Side-chain choices in a minibinder for aspartate 1-decarboxylase

The binder covers a patch of beta strands on aspartate 1-decarboxylase from Bacteroidota, along with neighbouring loops and a short piece of helix. Tyrosines and a methionine lie among polar side chains on the strands, and the loops contribute lysines.

Target sequence: MHHNILKAKIHTVRVTEANVKYKGSITIDEDLLDAAKIKKYEQLYINNASNGSRIMTYVLPGKRGSGEVCMNGGAALHAKEGDIVHVLAFCSLSDEELDKHIPLVVFTDENNHIESIEEYL

Starting binder, 66 residues: HLSDEERAELIQMLEMQESFLAMLQEPIEELRENGGDEADEEDLRILERLFRVTRREFNANLARLQ

The predicted pose of the binder on its target:
């Protein structure tokens, strides 16, 4: 049996730009993606803590060290600059893999730079 | 056999999946038309797999609603 399980979370990042005219996606500082082990084009859920919205989109890497979190196109309809969002990535795990799985959480500072990387035990 | 809550969650998931499939179409089409190197070919394979998996899951969820 396979389960859809949290792989990683980037906790409480601040949206730095929302542009409805770009192609639908989210652009995230690649340092944050590396810390969360999230790859280009990976499917993400974006939970907006400022307005309560939840969307599904894919990710593009942003400039390293920039703190960029940009909501593009259709994703921008659900957020504005300054909103606080949680970024969630899931994976499909077998029963055997689940027993050994440890999700990661990346915590960021007010500028979206990495503050810590923690394991959910 | 679905509760009202389960039905509402399923409808929300279907709406998110349909929006996501629409988001994927443009980069897929662009890479098919303008992609030429190995990195573009790999990106296209990733996006097409994501589209196929999401479409399959959408159809399974739709069948549960009916």
């Amino acid at each position: 049996m396979h389960h859809n399980i949290l792989k990683a979370k980037i906790h409480t990042v601040r949206v730095t730009e929302a542009n409805v005219k770009y192609k639908g996606s989210i652009t995230i500082d690649e340092d944050l993606l590396d810390a969360a082990k999230i790859k280009k084009y990976e499917q993400l859920y974006i939970n907006n803590a400022s307005n309560g919205s939840r969307i599904m989109t894919y990710v593009l890497p942003g400039k390293r060290g920039s703190g960029e979190v940009c909501m593009n196109g259709g994703a921008a309809l659900h957020a504005k600059e300054g909103d606080i969002v949680h970024v969630l990535a899931f994976c499909s795990l077998s029963d055997e893999e689940l027993d050994k799985h440890i999700p990661l959480v990346v915590f960021t500072d007010e500028n979206n730079h990495i503050e810590s990387i923690e394991e959910y035990l | 056999h679905l509760s009202d809550e389960e039905r509402a969650e399923l409808i929300q998931m279907l709406e998110m999946q349909e929006s996501f499939l629409a988001m994927l179409q443009e980069p897929i089409e662009e890479l098919r038309e303008n992609g030429g190197d190995e990195a573009d070919e790999e990106d296209l394979r990733i996006l097409e797999r994501l589209f196929r998996v999401t479409r399959r899951e959408f159809n399974a969820n739709l069948a549960r609603l009916q």

Nothing here is measured in a lab: the structures and the effect of each substitution are computed predictions.

At the start, the binder's first helix lies across target Q43, Y45 and the strand from R54 to Y58, reaching K23, G24 and G74. Its second helix meets target K40 and Y41. Each variant is made from, and compared with, the best design so far, called the incumbent.

Problem: Binder L50, on the second helix, only grazes target Y41 and Q43. What does L50→K do?

Solution: Predicted affinity holds about level, and the incumbent stays. The lysine rests against target Q43, and its long hydrocarbon stem may stand in for leucine.

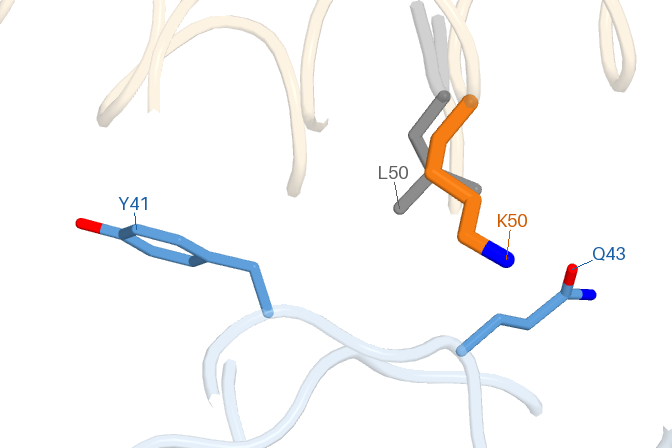
L50→K is shown near target Y41 and Q43, with the old side chain gray, the new one orange and target residues blue. Each close-up shows one of several predicted models, with close polar atoms joined by dashes; the text follows the consensus of the predictions, so the two can differ.

Problem: On the first helix, binder M16 lies against target Y45, R54, I55 and M56, while binder L31 brushes target Y41. How does M16→I + L31→V fare?

Solution: Predicted affinity falls, and the pair is dropped. Isoleucine keeps only target M56, while valine still brushes Y41. Losing methionine's reach is the likelier cause, though neither substitution is tested alone.

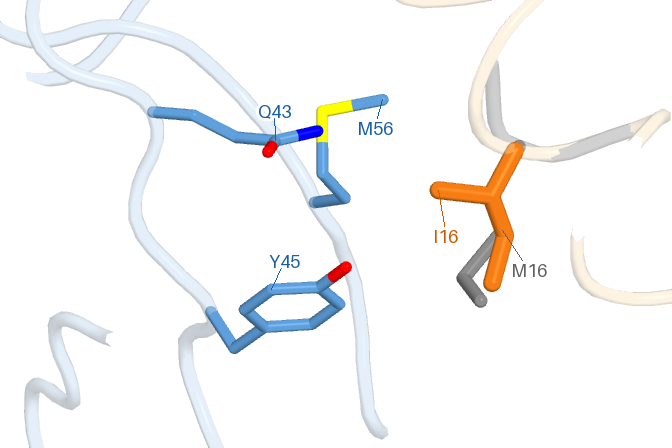
M16→I is shown near target Q43, Y45 and M56, with the old binder laid onto the new pose.

Problem: Binder M23, on the first helix, nestles against target G24, T57 and G74. What follows from M23→L?

Solution: The substitution is predicted to destabilize the complex. Leucine meets target M56 and Y58 in place of the old partners. Glycines leave backbone exposed, and a slender, flexible methionine probably fits against it better than a forked side chain does.

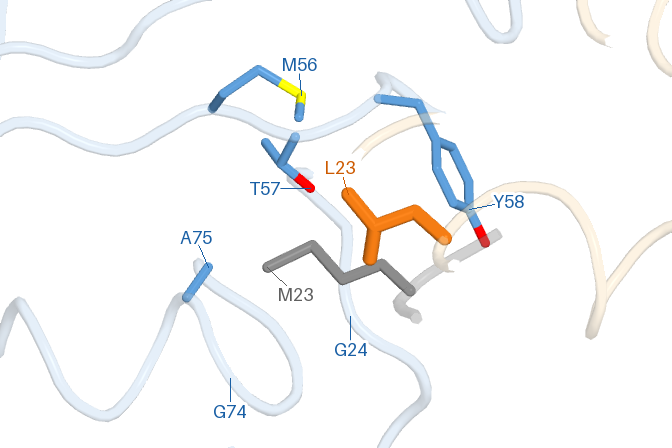
M23→L is shown among target G24, M56, T57, Y58, G74 and A75.

Problem: The next binder residue, L24, leans on target Y58. What is the effect of L24→I?

Solution: Predicted affinity is about the same, so leucine stays. Isoleucine makes only faint contact with target Y58, but binder Q17 now meets target M56, and binder T54 hydrogen-bonds to target Q43. These gains may offset the looser packing.

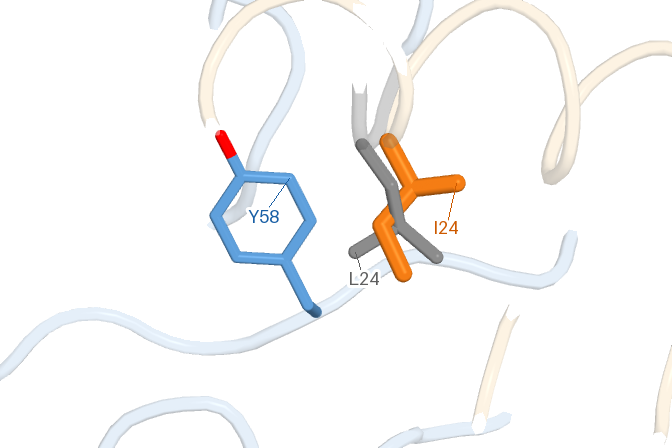
L24→I is shown beside target Y58.

Problem: On the first helix, binder Q17 skims target M56, and binder F20 sits on target Q43, M56, T57 and Y58. What happens with Q17→Y + F20→N?

Solution: Predicted affinity falls steeply, and the binder can no longer be placed reliably on the target. A small polar amide probably cannot cover the surface that the phenyl ring does, although the new tyrosine may share the blame.

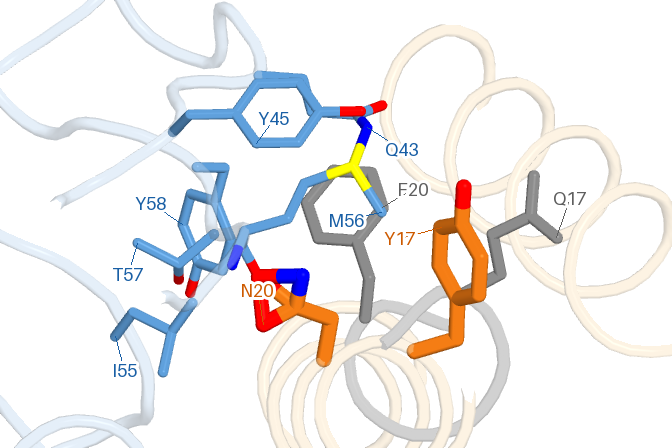
Q17→Y + F20→N is shown with target Q43, Y45, I55, M56, T57 and Y58.

Problem: Binder F20 covers the target's strands, and binder M23 reaches target G24, T57 and G74. What comes of F20→T + M23→S?

Solution: This pair is predicted to destabilize the complex severely, and no dependable bound arrangement emerges. Both replacements are short and polar, so much of the hydrophobic contact is presumably gone. The cost cannot be divided between them.

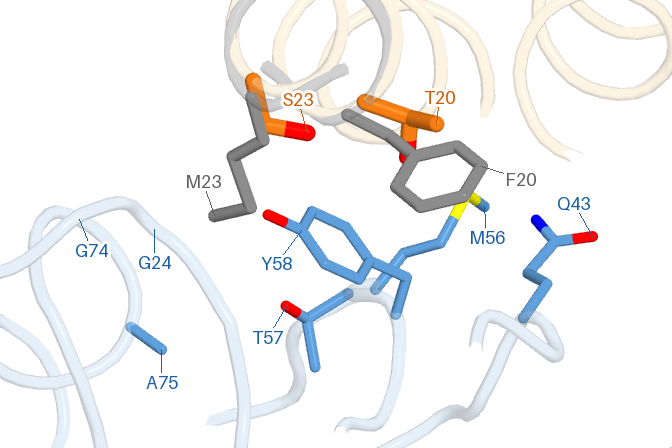
F20→T + M23→S is laid onto the earlier design's pose, near target G24, Q43, M56, T57, Y58 and G74.

Problem: Binder P27 lies within the first helix and touches target Y58. How does P27→R compare?

Solution: Predicted affinity rises, and this variant becomes the incumbent. Arginine lies against both target Y41 and Y58. Binder M23 gains target Y58, and binder E26 hydrogen-bonds to the backbone of target G24, though binder E30 loses its salt bridge to target K23. Arginine's long stem and flat tip suit aromatic rings, and removing proline may also relieve strain in the helix.

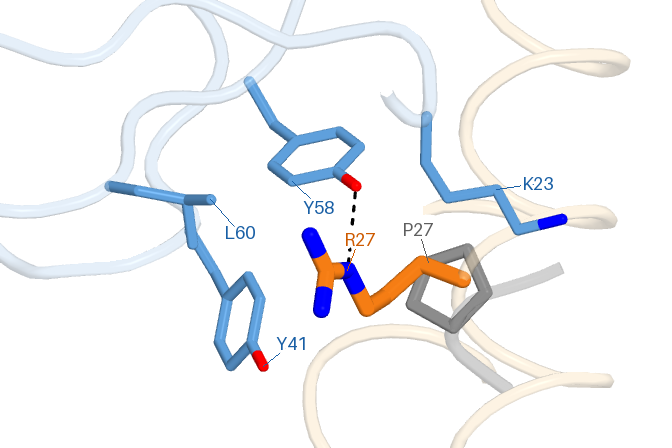
P27→R is shown with target K23, Y41, Y58 and L60.

Problem: In the new incumbent, binder L50 has only a glancing contact with target Y41. What does L50→V bring?

Solution: Predicted affinity falls, so leucine remains. Valine touches target Y41 just as lightly, and binder M13, L24 and I46 even gain packing on target Y45, Y58 and Y41, respectively. The contacts do not explain the loss.

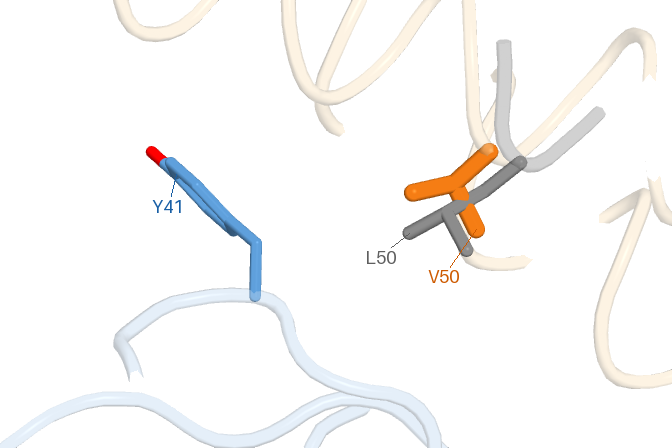
L50→V is shown beside target Y41.

Problem: Binder D43, on the second helix, forms a salt bridge with target K40 and rests on Y41. What is the result of D43→L?

Solution: Leucine is predicted to destabilize the complex. It still meets target Y41 but cannot pair with K40, which turns to binder E42. Binder F20 also loses target Y58, and binder M23 loses target G74 and A75. The aspartate may therefore help hold the whole binder in position.

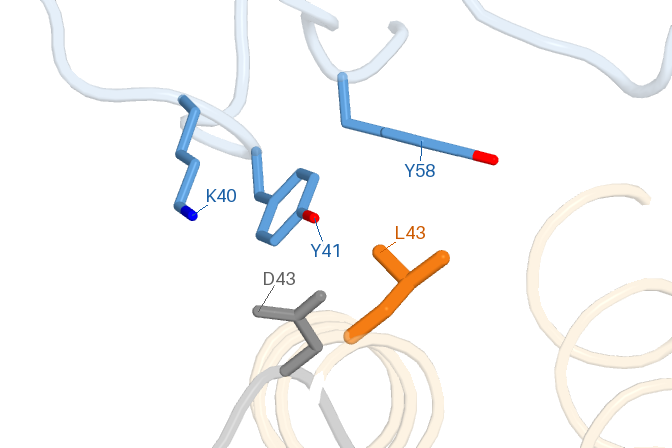
D43→L is shown with target K40, Y41 and Y58.

Problem: Binder L24 just grazes target Y58 in this incumbent. Where does L24→Y lead?

Solution: Predicted affinity falls sharply. The tyrosine does lie against target Q43 and Y58, with hydrogen bonds to Q43 and the backbone of Y41. However, binder M16 loses target R54 and I55, and binder M23 loses target G24. The bulky ring seems to make its own contacts by levering the first helix out of place.

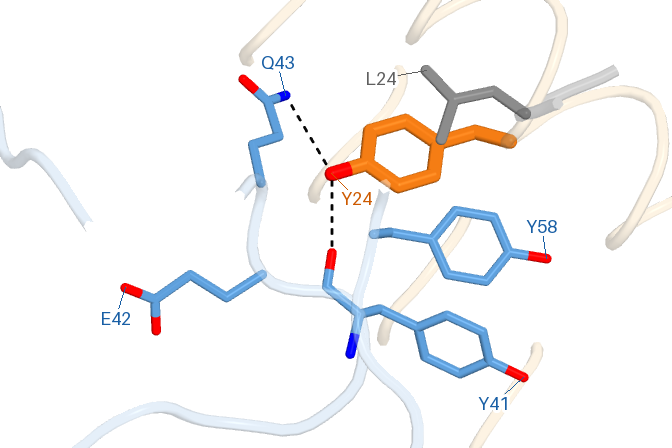
L24→Y is shown among target Y41, E42, Q43 and Y58.

Problem: Binder E30, on the first helix, rests against target K23, and binder L50 brushes target Y41. What does E30→D + L50→M do?

Solution: The pair is predicted to stabilize the complex, and both substitutions join R27 in the incumbent. Aspartate keeps the contact with target K23, while methionine settles onto target Y41 and Q43. Binder L24 packs against target Y58 again, and binder R27 leaves target Y41. Methionine's flexible reach is a plausible cause, but its share cannot be separated from the aspartate's.

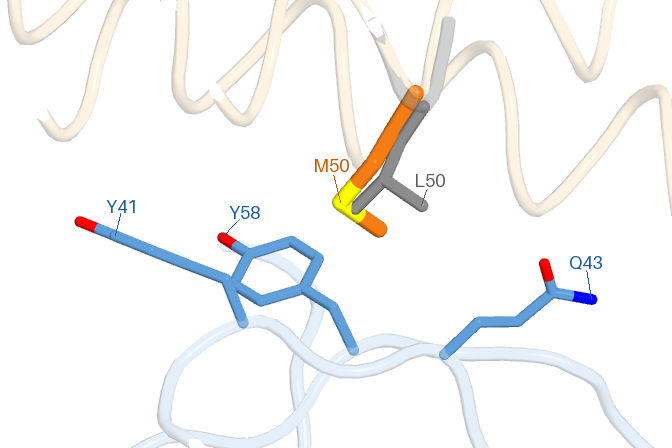
L50→M is shown with target Y41, Q43 and Y58.

Problem: Binder Q12, on the first helix, lies just within reach of target R54. How does Q12→E fare?

Solution: Predicted affinity hardly moves, and the substitution is not kept. The glutamate forms a salt bridge with target R54, but at the rim of an interface such a pair may gain little over contact with water.

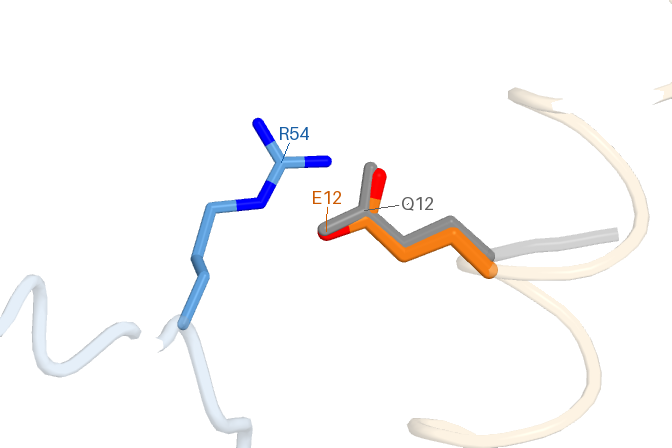
Q12→E is shown beside target R54.

Problem: Binder A39 and R55, both on the second helix, make no lasting contact with the target. What follows from A39→G + R55→E?

Solution: The complex is predicted to be about as stable as before, and the incumbent stands. Neither new residue engages the target, which probably explains the tolerance. Elsewhere, binder R27 regains target Y41, and binder M16 loses target Y45.

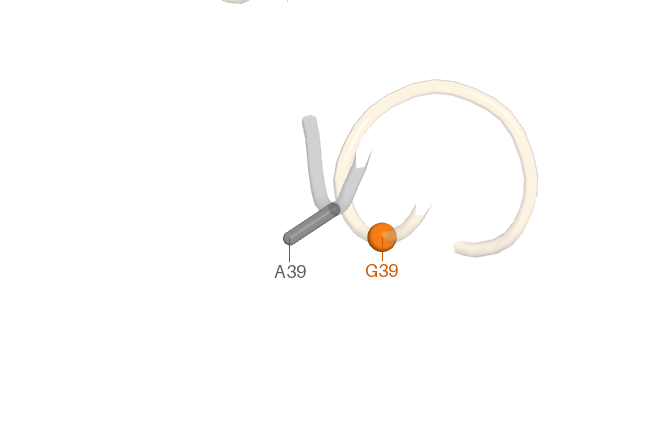
A39→G is shown, with no target residue close enough to draw.

Problem: Binder M50 lies on target Y41 and Q43. What happens with M50→Y?

Solution: Predicted affinity falls, and methionine stays. The tyrosine meets target E42 and Q43 but gives up Y41. A rigid ring may be less able than methionine to bend into the space beside that target tyrosine.

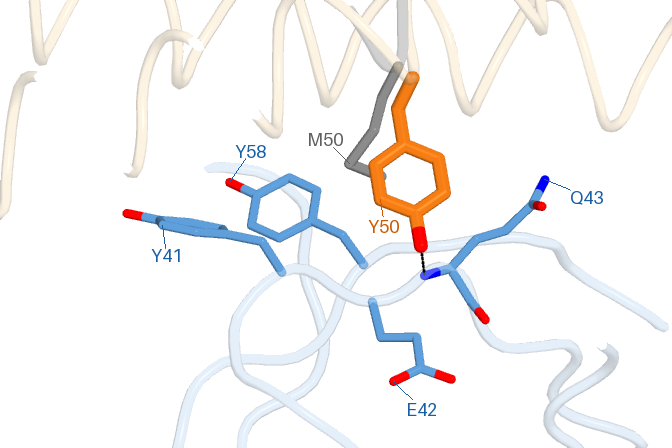
M50→Y is shown among target Y41, E42, Q43 and Y58.

Problem: Binder D43 pairs with target K40 and both touches and hydrogen-bonds to Y41, while binder M50 covers target Y41 and Q43. What comes of D43→M + M50→S?

Solution: Predicted affinity falls a long way, and the binder's placement becomes uncertain. Methionine cannot form the salt bridge, and serine offers little to pack with, so the second helix probably loses its hold. This agrees with D43→L but does not isolate either substitution.

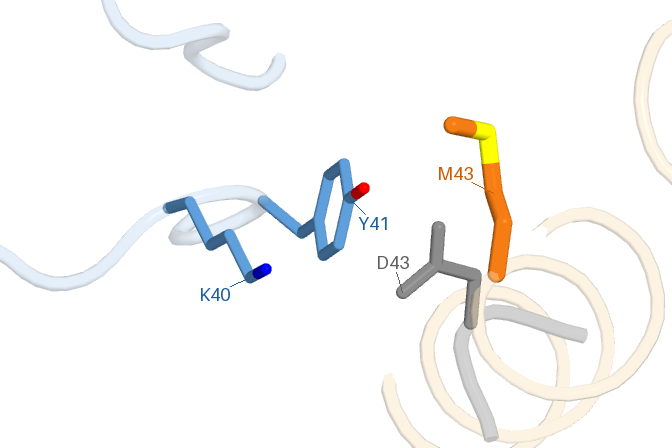
D43→M is shown with target K40 and Y41.

Problem: Binder L47, a helical turn beyond D43, presses on target Y41. What is the effect of L47→A?

Solution: Alanine is predicted to destabilize the complex greatly. It still contacts target Y41, as binder R27 now does, but binder M50 slips off target Q43. These modest shifts hardly account for so large a loss. Leucine's bulk may both bury the tyrosine and brace the binder's helices against each other.

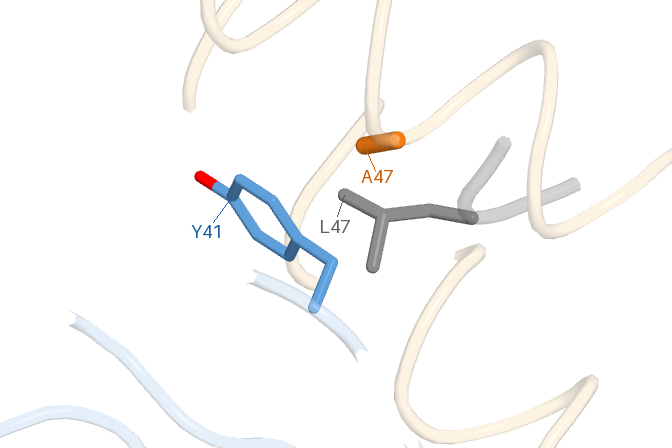
L47→A is shown beside target Y41.

Problem: Binder M13, on the first helix, touches target Y45. How does M13→Y compare?

Solution: Predicted affinity is essentially unchanged, and methionine is retained. The tyrosine lies against target Y45 and M56 and hydrogen-bonds to Y45, while binder M16 loses its own contact with that ring. One contact seems to be traded for another.

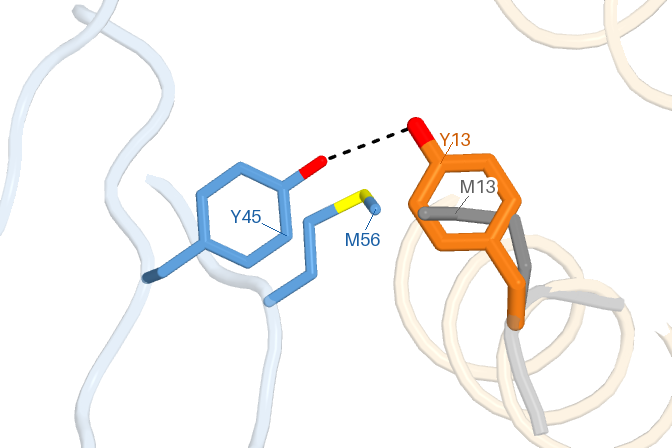
M13→Y is shown with target Y45 and M56.

Problem: Binder L44, on the second helix, has no regular partner on the target. What does L44→A bring?

Solution: Predicted affinity stays about level, and the incumbent is kept. Alanine is also clear of the target. Binder M16 loses target Y45, binder L24 loses target Y58, and binder D43 loses its salt bridge to target K40. That these losses are tolerated suggests the bridge alone does not explain the aspartate's value.

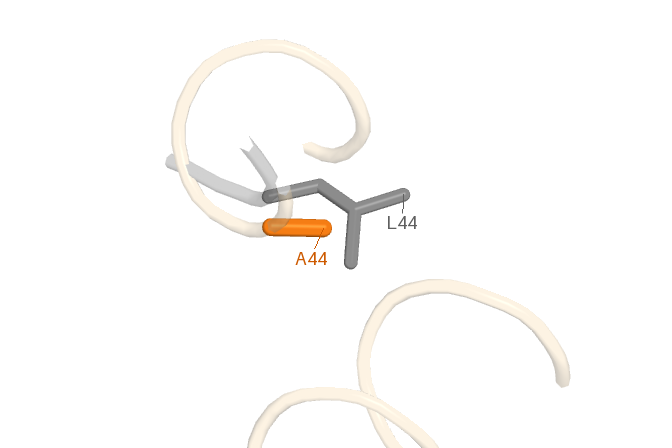
L44→A is shown, with no target residue near enough to include.

Problem: Binder L21 and R32, on the first helix, both lack a persistent target contact. What is the result of L21→M + R32→Y?

Solution: The pair is predicted neither to stabilize nor to destabilize the complex appreciably, and it is not adopted. The new side chains also stay off the target, the likely reason they matter little.

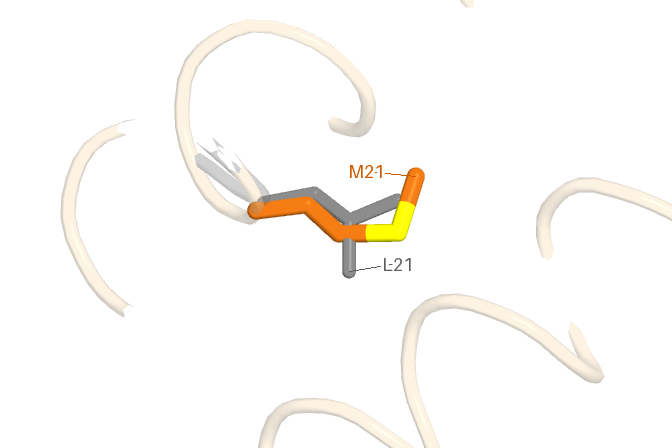
L21→M is shown, with no target residue in drawing range.

The best design overall carries P27→R + E30→D + L50→M. Its predicted affinity is far above that of the starting binder, and its interface is modelled with confidence.

Final sequence: HLSDEERAELIQMLEMQESFLAMLQERIEDLRENGGDEADEEDLRILERMFRVTRREFNANLARLQ

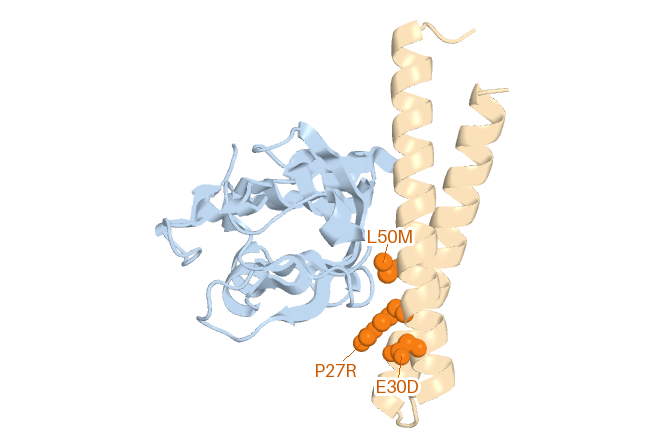
The whole final complex is shown with the target pale blue, the binder pale orange and the side chains that differ from the start as orange spheres.

The predictions favor a first helix that lays well-fitted hydrophobic side chains across the target's strands. Binder M16 reaches target Y45 and R54 to M56, binder F20 covers target Q43 and M56 to Y58, and binder M23 extends to target G24, G74 and A75. The case for methionine at 23 is direct, whereas those for methionine at 16 and an aromatic ring at 20 rest on paired substitutions. Beside target Y58, binder position 24 suits leucine or isoleucine, and position 27 does better with arginine than with proline.

On the second helix, the predictions favor a cluster around target Y41: aspartate at binder position 43, a full-sized leucine at 47 and a flexible methionine at 50. That methionine's benefit is seen together with binder D30, which touches target K23.

They argue against shrinking the main packing residues, making binder position 43 hydrophobic, putting valine at 50, or placing tyrosine at 24 or 50. Extra polar bonds from binder positions 12 and 13, and substitutions away from the interface, do little for predicted affinity. A new contact appears most useful when it leaves the main hydrophobic residues of both helices seated.